Engineer: The target is a nitroreductase family deazaflavin-dependent oxidoreductase from Actinomycetota.

Target sequence: MGSRVLEVPGRKTGEPRRTPVNLLTLDHARYLVAPRGHTQWVRNLRASGRGRLLVGRRSESFTANELEDDDKPPVLRAYLKRWKVEVGVFFEGVGPDSSDEELRRIAPDHPVFRIEPFNGPGAPRPGSPQP

Starting minibinder: GYSAAELRREARRLVRVFRRNPERFFREFYRLFRSLSRRERRAFERLFSRLVDRMERRGRLPYNDADFARRPFWYMNQGEDDDDD

Predicted complex (target, then binder):
């Protein structure tokens, strides 16, 4: 279960914008991937550098750092392995079994953010199991 | 363009595809959605949502499946209100 609702303030209005995302955990780090590319939530998150993840009545604030294209392939592979049913059509025929070269080719079209808990001294560390 | 009757027919067809093959459903949904005008997309969204709600009420589509079937609209509508900013 990776589904969350992402909440990010609009970069021009400040009003909260909500978008479904699939939270990926890989090697005890957490990532958001933009299957449709450079959409408005991506631009808003770039502007704010932070947001909230909502599930049910719970929320978690986070800060975000965007990955360089060269760092994306293992994240994109894991993302596609888990959610190709929902979003595979957006990845131009590249799938979880595609080569690193193919994943690198599409990486500029698919923003990826690594996120950390905001104000959280207990942020997940590498090697910590995820629930 | 698509008439209201054609959009209803497509909505019914896509729900049947969803029940058999979710991966095919997402692929065909996005193909259709990309071919629609903005006005047609709004009409289709209303028609599809009413169909899914009715099927859920009648016990023919479990709540989790109804919610999941509506996720393509969330992906396709992301941030459209901010496009002019």

All structures and binding effects here are computed estimates, untested by experiment.

What does R71Y+W74L+D82W do to the binder?

Analyst: It scores far below the starting design, which remains the parent. In the parent, binder R71 forms a salt bridge with target E86 and a hydrogen bond with S3, binder W74 rests against target P20, and binder D82 pairs with target R17 and contacts Q40 and N44. The candidate cannot be placed reliably. Losing the charge pairs may hurt, but no single substitution can be blamed.

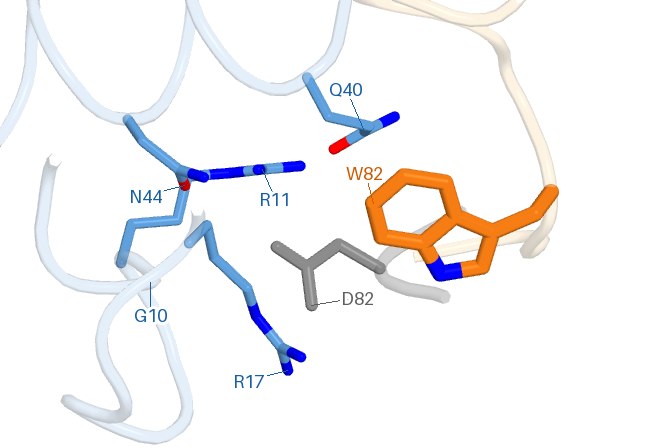
D82W overlaid on the parent's pose near target R17, Q40 and N44, with the old side chain gray, the new one orange and target residues blue. Throughout, dashed lines are the polar contacts of just the one model drawn; the text goes by what most predictions agree on, which may be fewer bonds.

Engineer: What about Y75P, in the binder's fourth helix?

Analyst: Predicted binding is much weaker, with no dependable pose. Binder Y75 hydrogen-bonds to target N22 and E86, lies against V87, and bonds through its backbone to R36. Proline lacks both the ring's reach and its hydroxyl, and may also distort the helix.

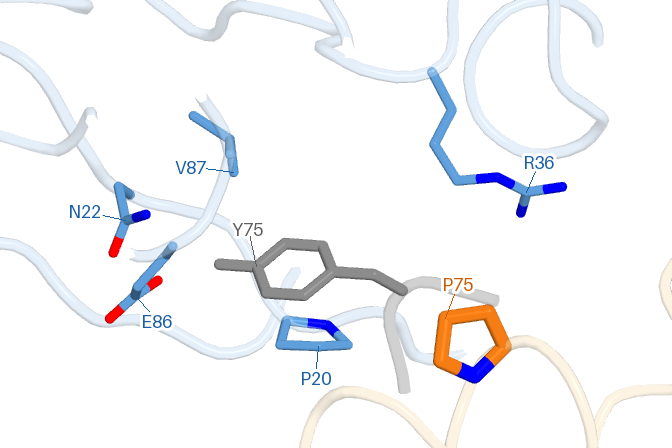
Y75P overlaid on the parent's pose, with target N22, R36, E86 and V87.

Engineer: And Y30H, in the second helix?

Analyst: It scores level with the parent, which stays. Histidine keeps the tyrosine's packing against target V89 and F90 but loses its hydrogen bond to the E86 backbone. Elsewhere, binder R71 gains a hydrogen bond to target N22.

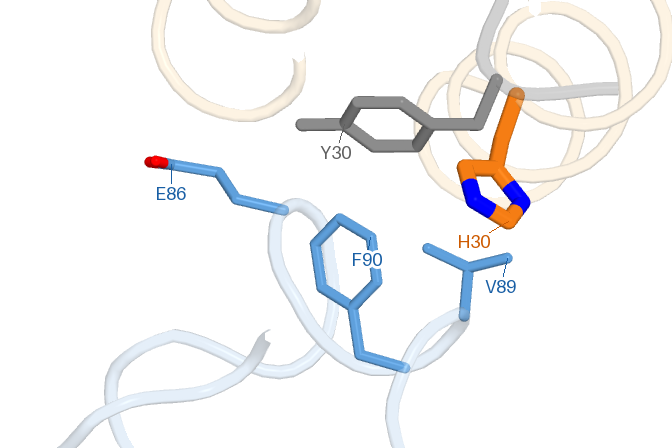
Y30H beside target E86, V89 and F90.

Engineer: How does Y30F compare?

Analyst: The modelled interface is about as good as before, so the parent is unchanged. Phenylalanine also covers target V89 and F90 without bonding to E86. Together with histidine, this suggests that a ring serves this hydrophobic patch well enough without the hydroxyl.

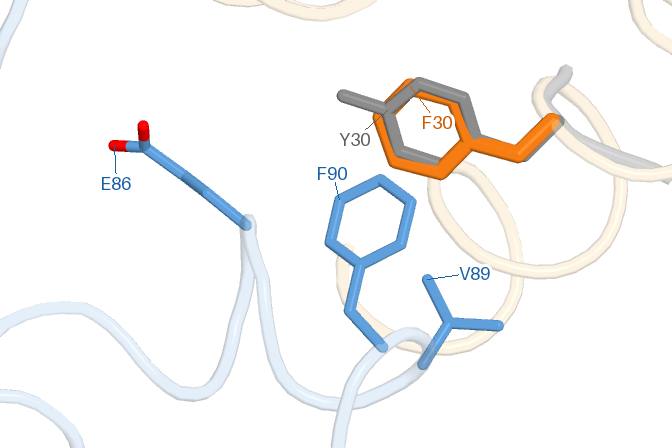
Y30F with target E86, V89 and F90.

Engineer: What happens with F26L+N77D+D81G?

Analyst: The candidate underperforms badly in silico, and its placement is uncertain. In the parent, binder F26 sits against target V85 and E86, while binder N77 and D81 only graze target R36 and R17, respectively. Shrinking F26 is a plausible cause, though the other substitutions could contribute.

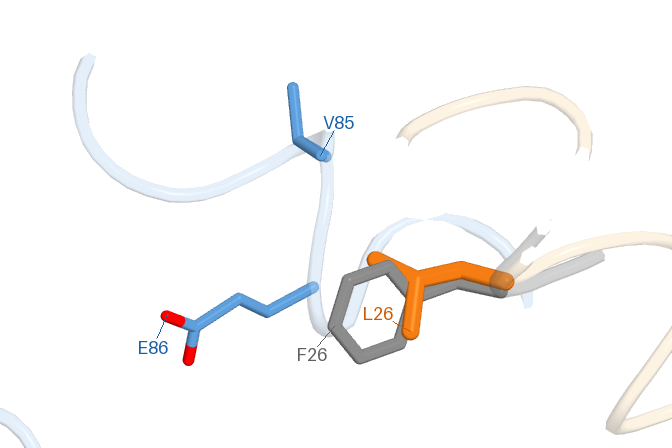
F26L overlaid on the parent's pose beside target V85 and E86.

Engineer: What does M76E do in the fourth helix?

Analyst: Predicted binding is essentially unchanged, and the parent stays. Glutamate keeps the backbone hydrogen bond to target R36 and trades methionine's contact with F90 for a salt bridge to R36. Binder R71 gains a bond to target N22, but binder D85 leaves target K12, and binder R34 now lies near the like-charged R36. The gains and losses may cancel.

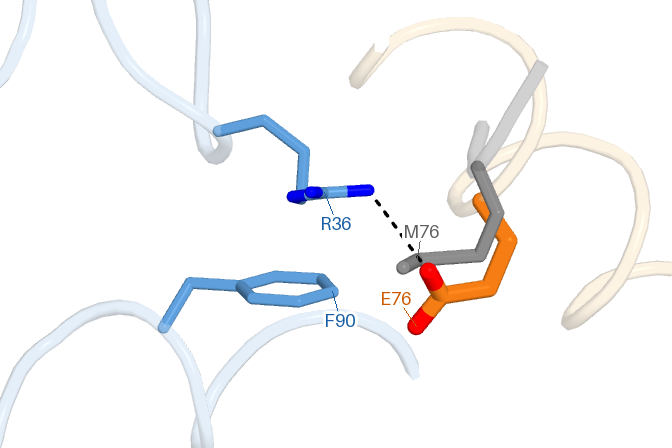
M76E with target R36 and F90.

Engineer: How does F26L+M76R+D83E fare?

Analyst: It is predicted to destabilize the complex severely, leaving no trustworthy pose. It again shrinks the binder side chain facing target V85 and E86, puts a positive charge near target R36, and lengthens binder D83, which hydrogen-bonds to target Q40 in the parent. F26L recurs in a poor candidate, but it is never tested alone.

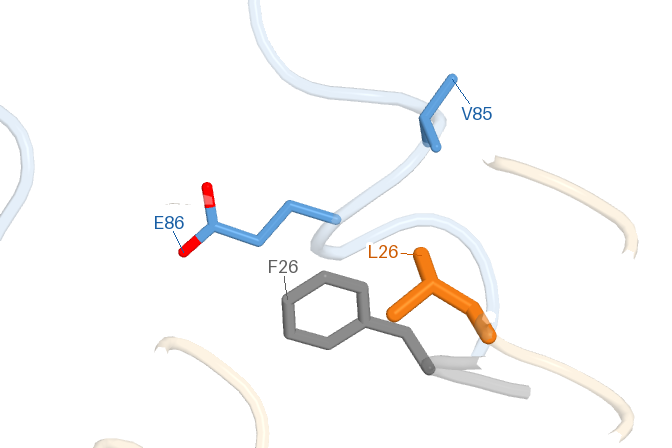
F26L next to target V85 and E86.

Engineer: And Y75K?

Analyst: The modelled interface deteriorates sharply, with no clear docking position. Lysine could in principle pair with target E86, but it lacks tyrosine's flat surface against V87 and brings positive charge toward R36. Since lysine suits helices, backbone distortion is unlikely to be the whole story at this position. The tyrosine side chain itself seems to matter.

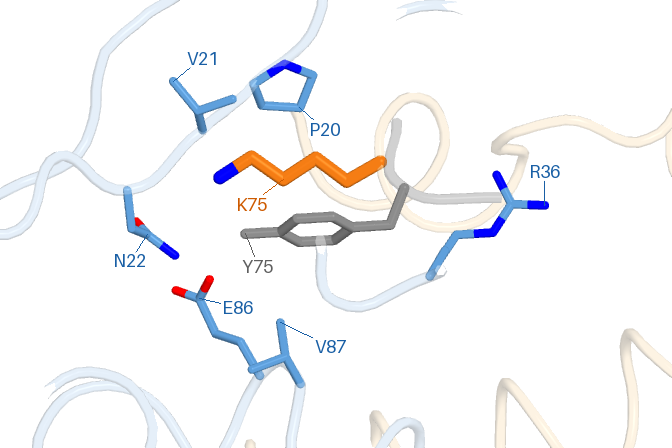
Y75K overlaid on the parent's pose among target N22, R36, E86 and V87.

Engineer: What comes of W74I+D81P+D82E?

Analyst: It outperforms the parent in silico and replaces it. Binder I74 keeps the contact with target P20, so tryptophan's bulk appears unnecessary. In the binder's tail, P81 brushes target H38, T39, Q40 and R43 instead of R17, while E82 gives up the bonds to target R17 and N44 and only skims Q40. Binder R71 gains a hydrogen bond to target N22, and binder M76 settles against target R36. These contacts do not clearly explain the gain or single out a substitution.

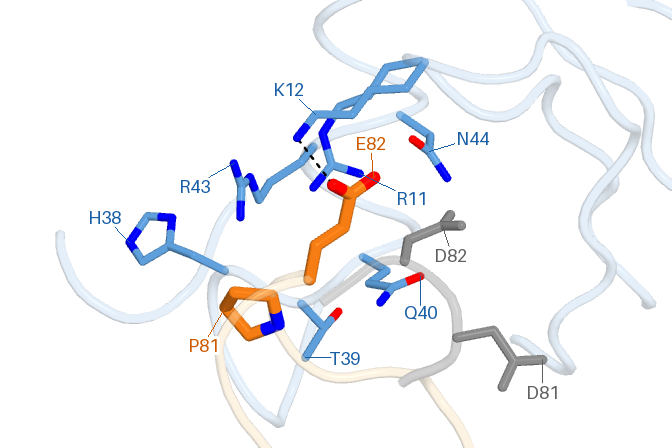
D81P and D82E near target H38, T39, Q40, R43 and N44.

Engineer: On that parent, what does F26W+F68M+Q78R do?

Analyst: Predicted binding is far weaker, and no pose is well supported. The parent's F26 and F68 both lie against target V85 and E86. Its Q78 fits against target T19 and W41 and hydrogen-bonds to the P20 backbone. Tryptophan or arginine might crowd these sites, but their effects cannot be separated from each other or from methionine's.

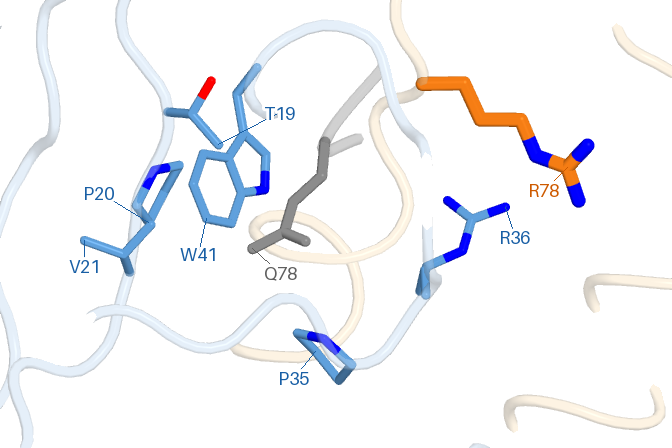
Q78R overlaid on the parent's pose near target T19, P20 and W41.

Engineer: What about F68Y+Y75F+M76L?

Analyst: It scores well below the parent and lacks a credible pose. Position 68 gains a hydroxyl near target V85 and E86, and leucine replaces the methionine touching target R36 and F90. Binder Y75 nestles among target P35, E86, V87 and F90, and phenylalanine removes the hydroxyl available for bonding to N22 and E86. That loss is a reasonable suspect, though it is not isolated.

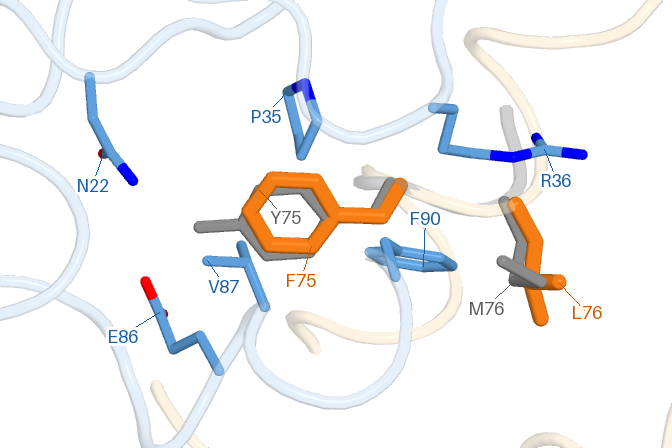
Y75F and M76L with target N22, P35, R36, E86, V87 and F90.

Engineer: And E23G+E80Q+E82G?

Analyst: The candidate performs on a par with the parent in silico and is not carried forward. Binder position 23 goes from grazing target K84 and V85 to grazing V85 alone. Position 80 loses a salt bridge to target R36 and now skims Q40, while position 82 loses its light contact with Q40. These glutamates appear dispensable as a group.

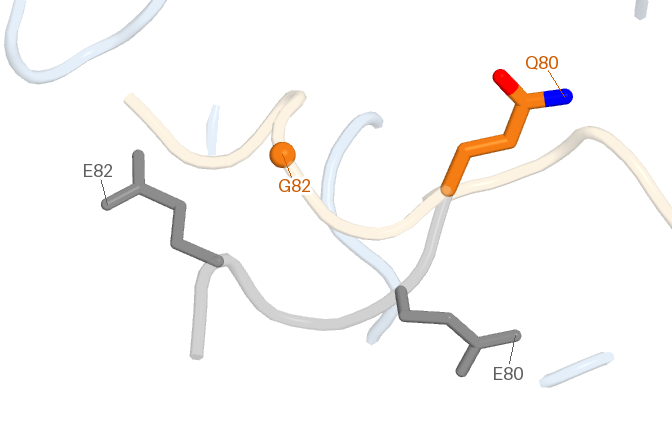
E80Q and E82G, with the parent overlaid on the new pose and no target residue close enough to draw.

Engineer: What does M76D do?

Analyst: It is predicted to destabilize the complex greatly, and the binder has no reliable placement. The parent's methionine lies against target R36 and F90. Glutamate was tolerated here in the earlier parent, so negative charge alone is a poor explanation. Aspartate is shorter and less favorable in helices, so it may miss R36 or unsettle the backbone beside binder Y75.

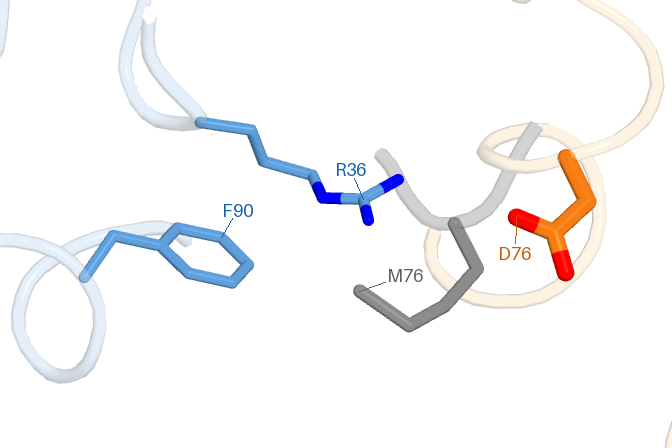
M76D overlaid on the parent's pose beside target R36 and F90.

Engineer: How about R34D, in the second helix?

Analyst: The modelled interface improves, making this the new parent. Binder R34 had no lasting target contact, whereas aspartate forms a salt bridge with target R36. Replacing possible repulsion with attraction probably explains the gain. Elsewhere, binder Q78 shifts from target T19 to T39, and binder D84 reaches target R11 and Q40. The candidate comes out ahead despite losing binder Y75's backbone bond to target R36 and binder M76's contact with target F90.

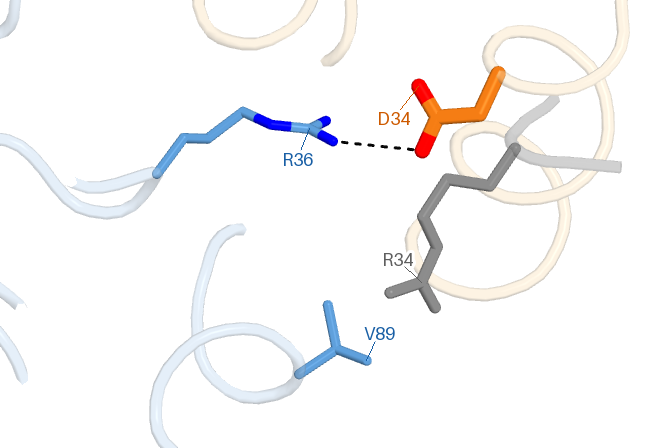
R34D with target R36 and V89.

Engineer: What is the effect of F68L, in the fourth helix?

Analyst: Predicted binding is stronger, and the substitution joins the parent. Leucine rests against target E86 as phenylalanine did. Binder E23 gains packing against target V85, while binder D84 loses its salt bridge to target R11. The smaller side chain may let the helices sit more comfortably, but the contacts do not establish why it helps.

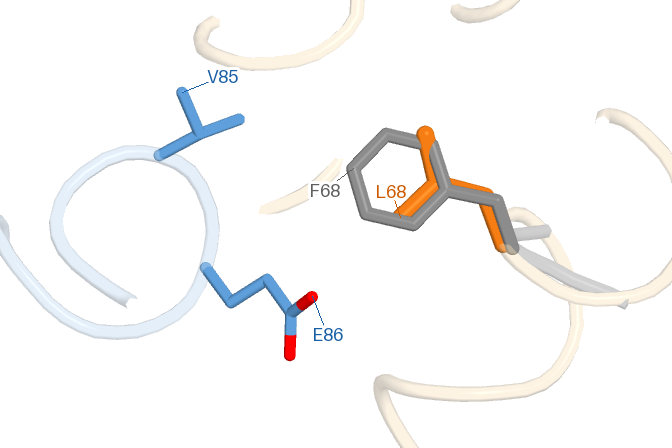
F68L beside target V85 and E86.

Engineer: And S35G+M76V+N77R?

Analyst: It scores above the parent, and all three substitutions are kept. Binder position 35 has no persistent target contact before or after. V76 only brushes target R36, where methionine made fuller contact, and R77 lies against target P20 as asparagine did. Binder Q78 regains target T19 and the hydrogen bond to the P20 backbone, giving up T39 and a hydrogen bond to W41. That repositioning may help, but no one substitution can take the credit.

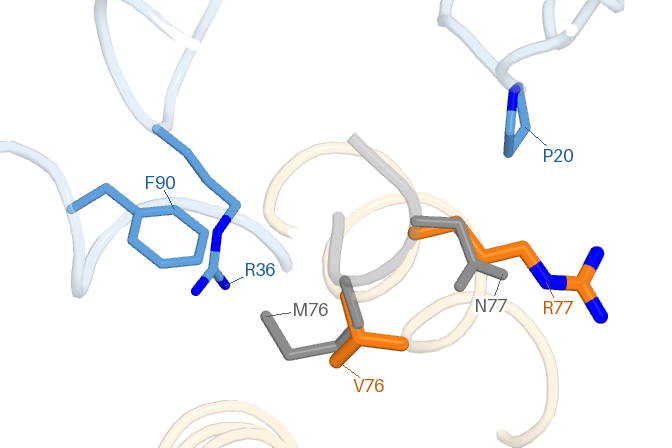
M76V and N77R with target P20, R36 and F90.

Engineer: Which design is best overall?

Analyst: That candidate is. It carries R34D+S35G+F68L+W74I+M76V+N77R+D81P+D82E, scores far above the starting design, and has a confidently predicted interface.

Final minibinder: GYSAAELRREARRLVRVFRRNPERFFREFYRLFDGLSRRERRAFERLFSRLVDRMERRGRLPYNDADLARRPFIYVRQGEPEDDD

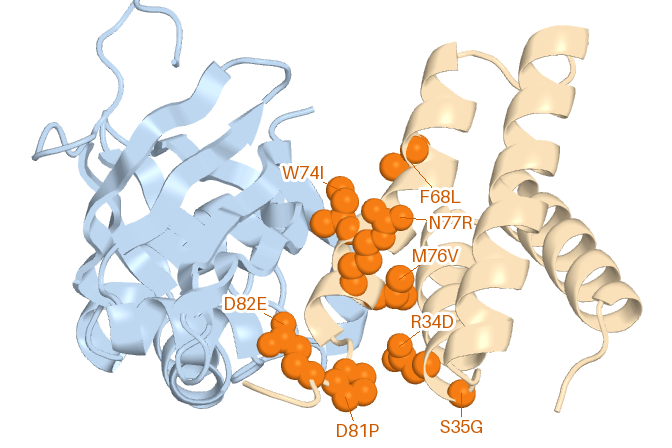
The final complex, with the target pale blue, the binder pale orange and side chains that differ from the start shown as orange spheres.

Engineer: What does this target want from a binder?

Analyst: The predictions favor tyrosine at binder position 75, hydrogen-bonding to target N22 and E86 while fitting among P35, V87 and F90. Around it, the best model has binder R71 paired with target E86, binder F26 against target V85 and E86, and binder Q78 against target T19 and W41. Keeping those three is prudent, although they were only changed in combinations.

The predictions also favor a ring at binder position 30 over target V89 and F90, leucine over phenylalanine at 68, and aspartate at 34 opposite target R36. Isoleucine at 74 and arginine at 77 are accommodated against target P20. Binder D84 and D85 pair with target R17 in the best model, though the tail's contacts vary and their value is untested.

Binder position 76 accepts methionine, glutamate or valine in the settings tried. The clearest things to avoid, according to the predictions, are aspartate there and proline or lysine at 75.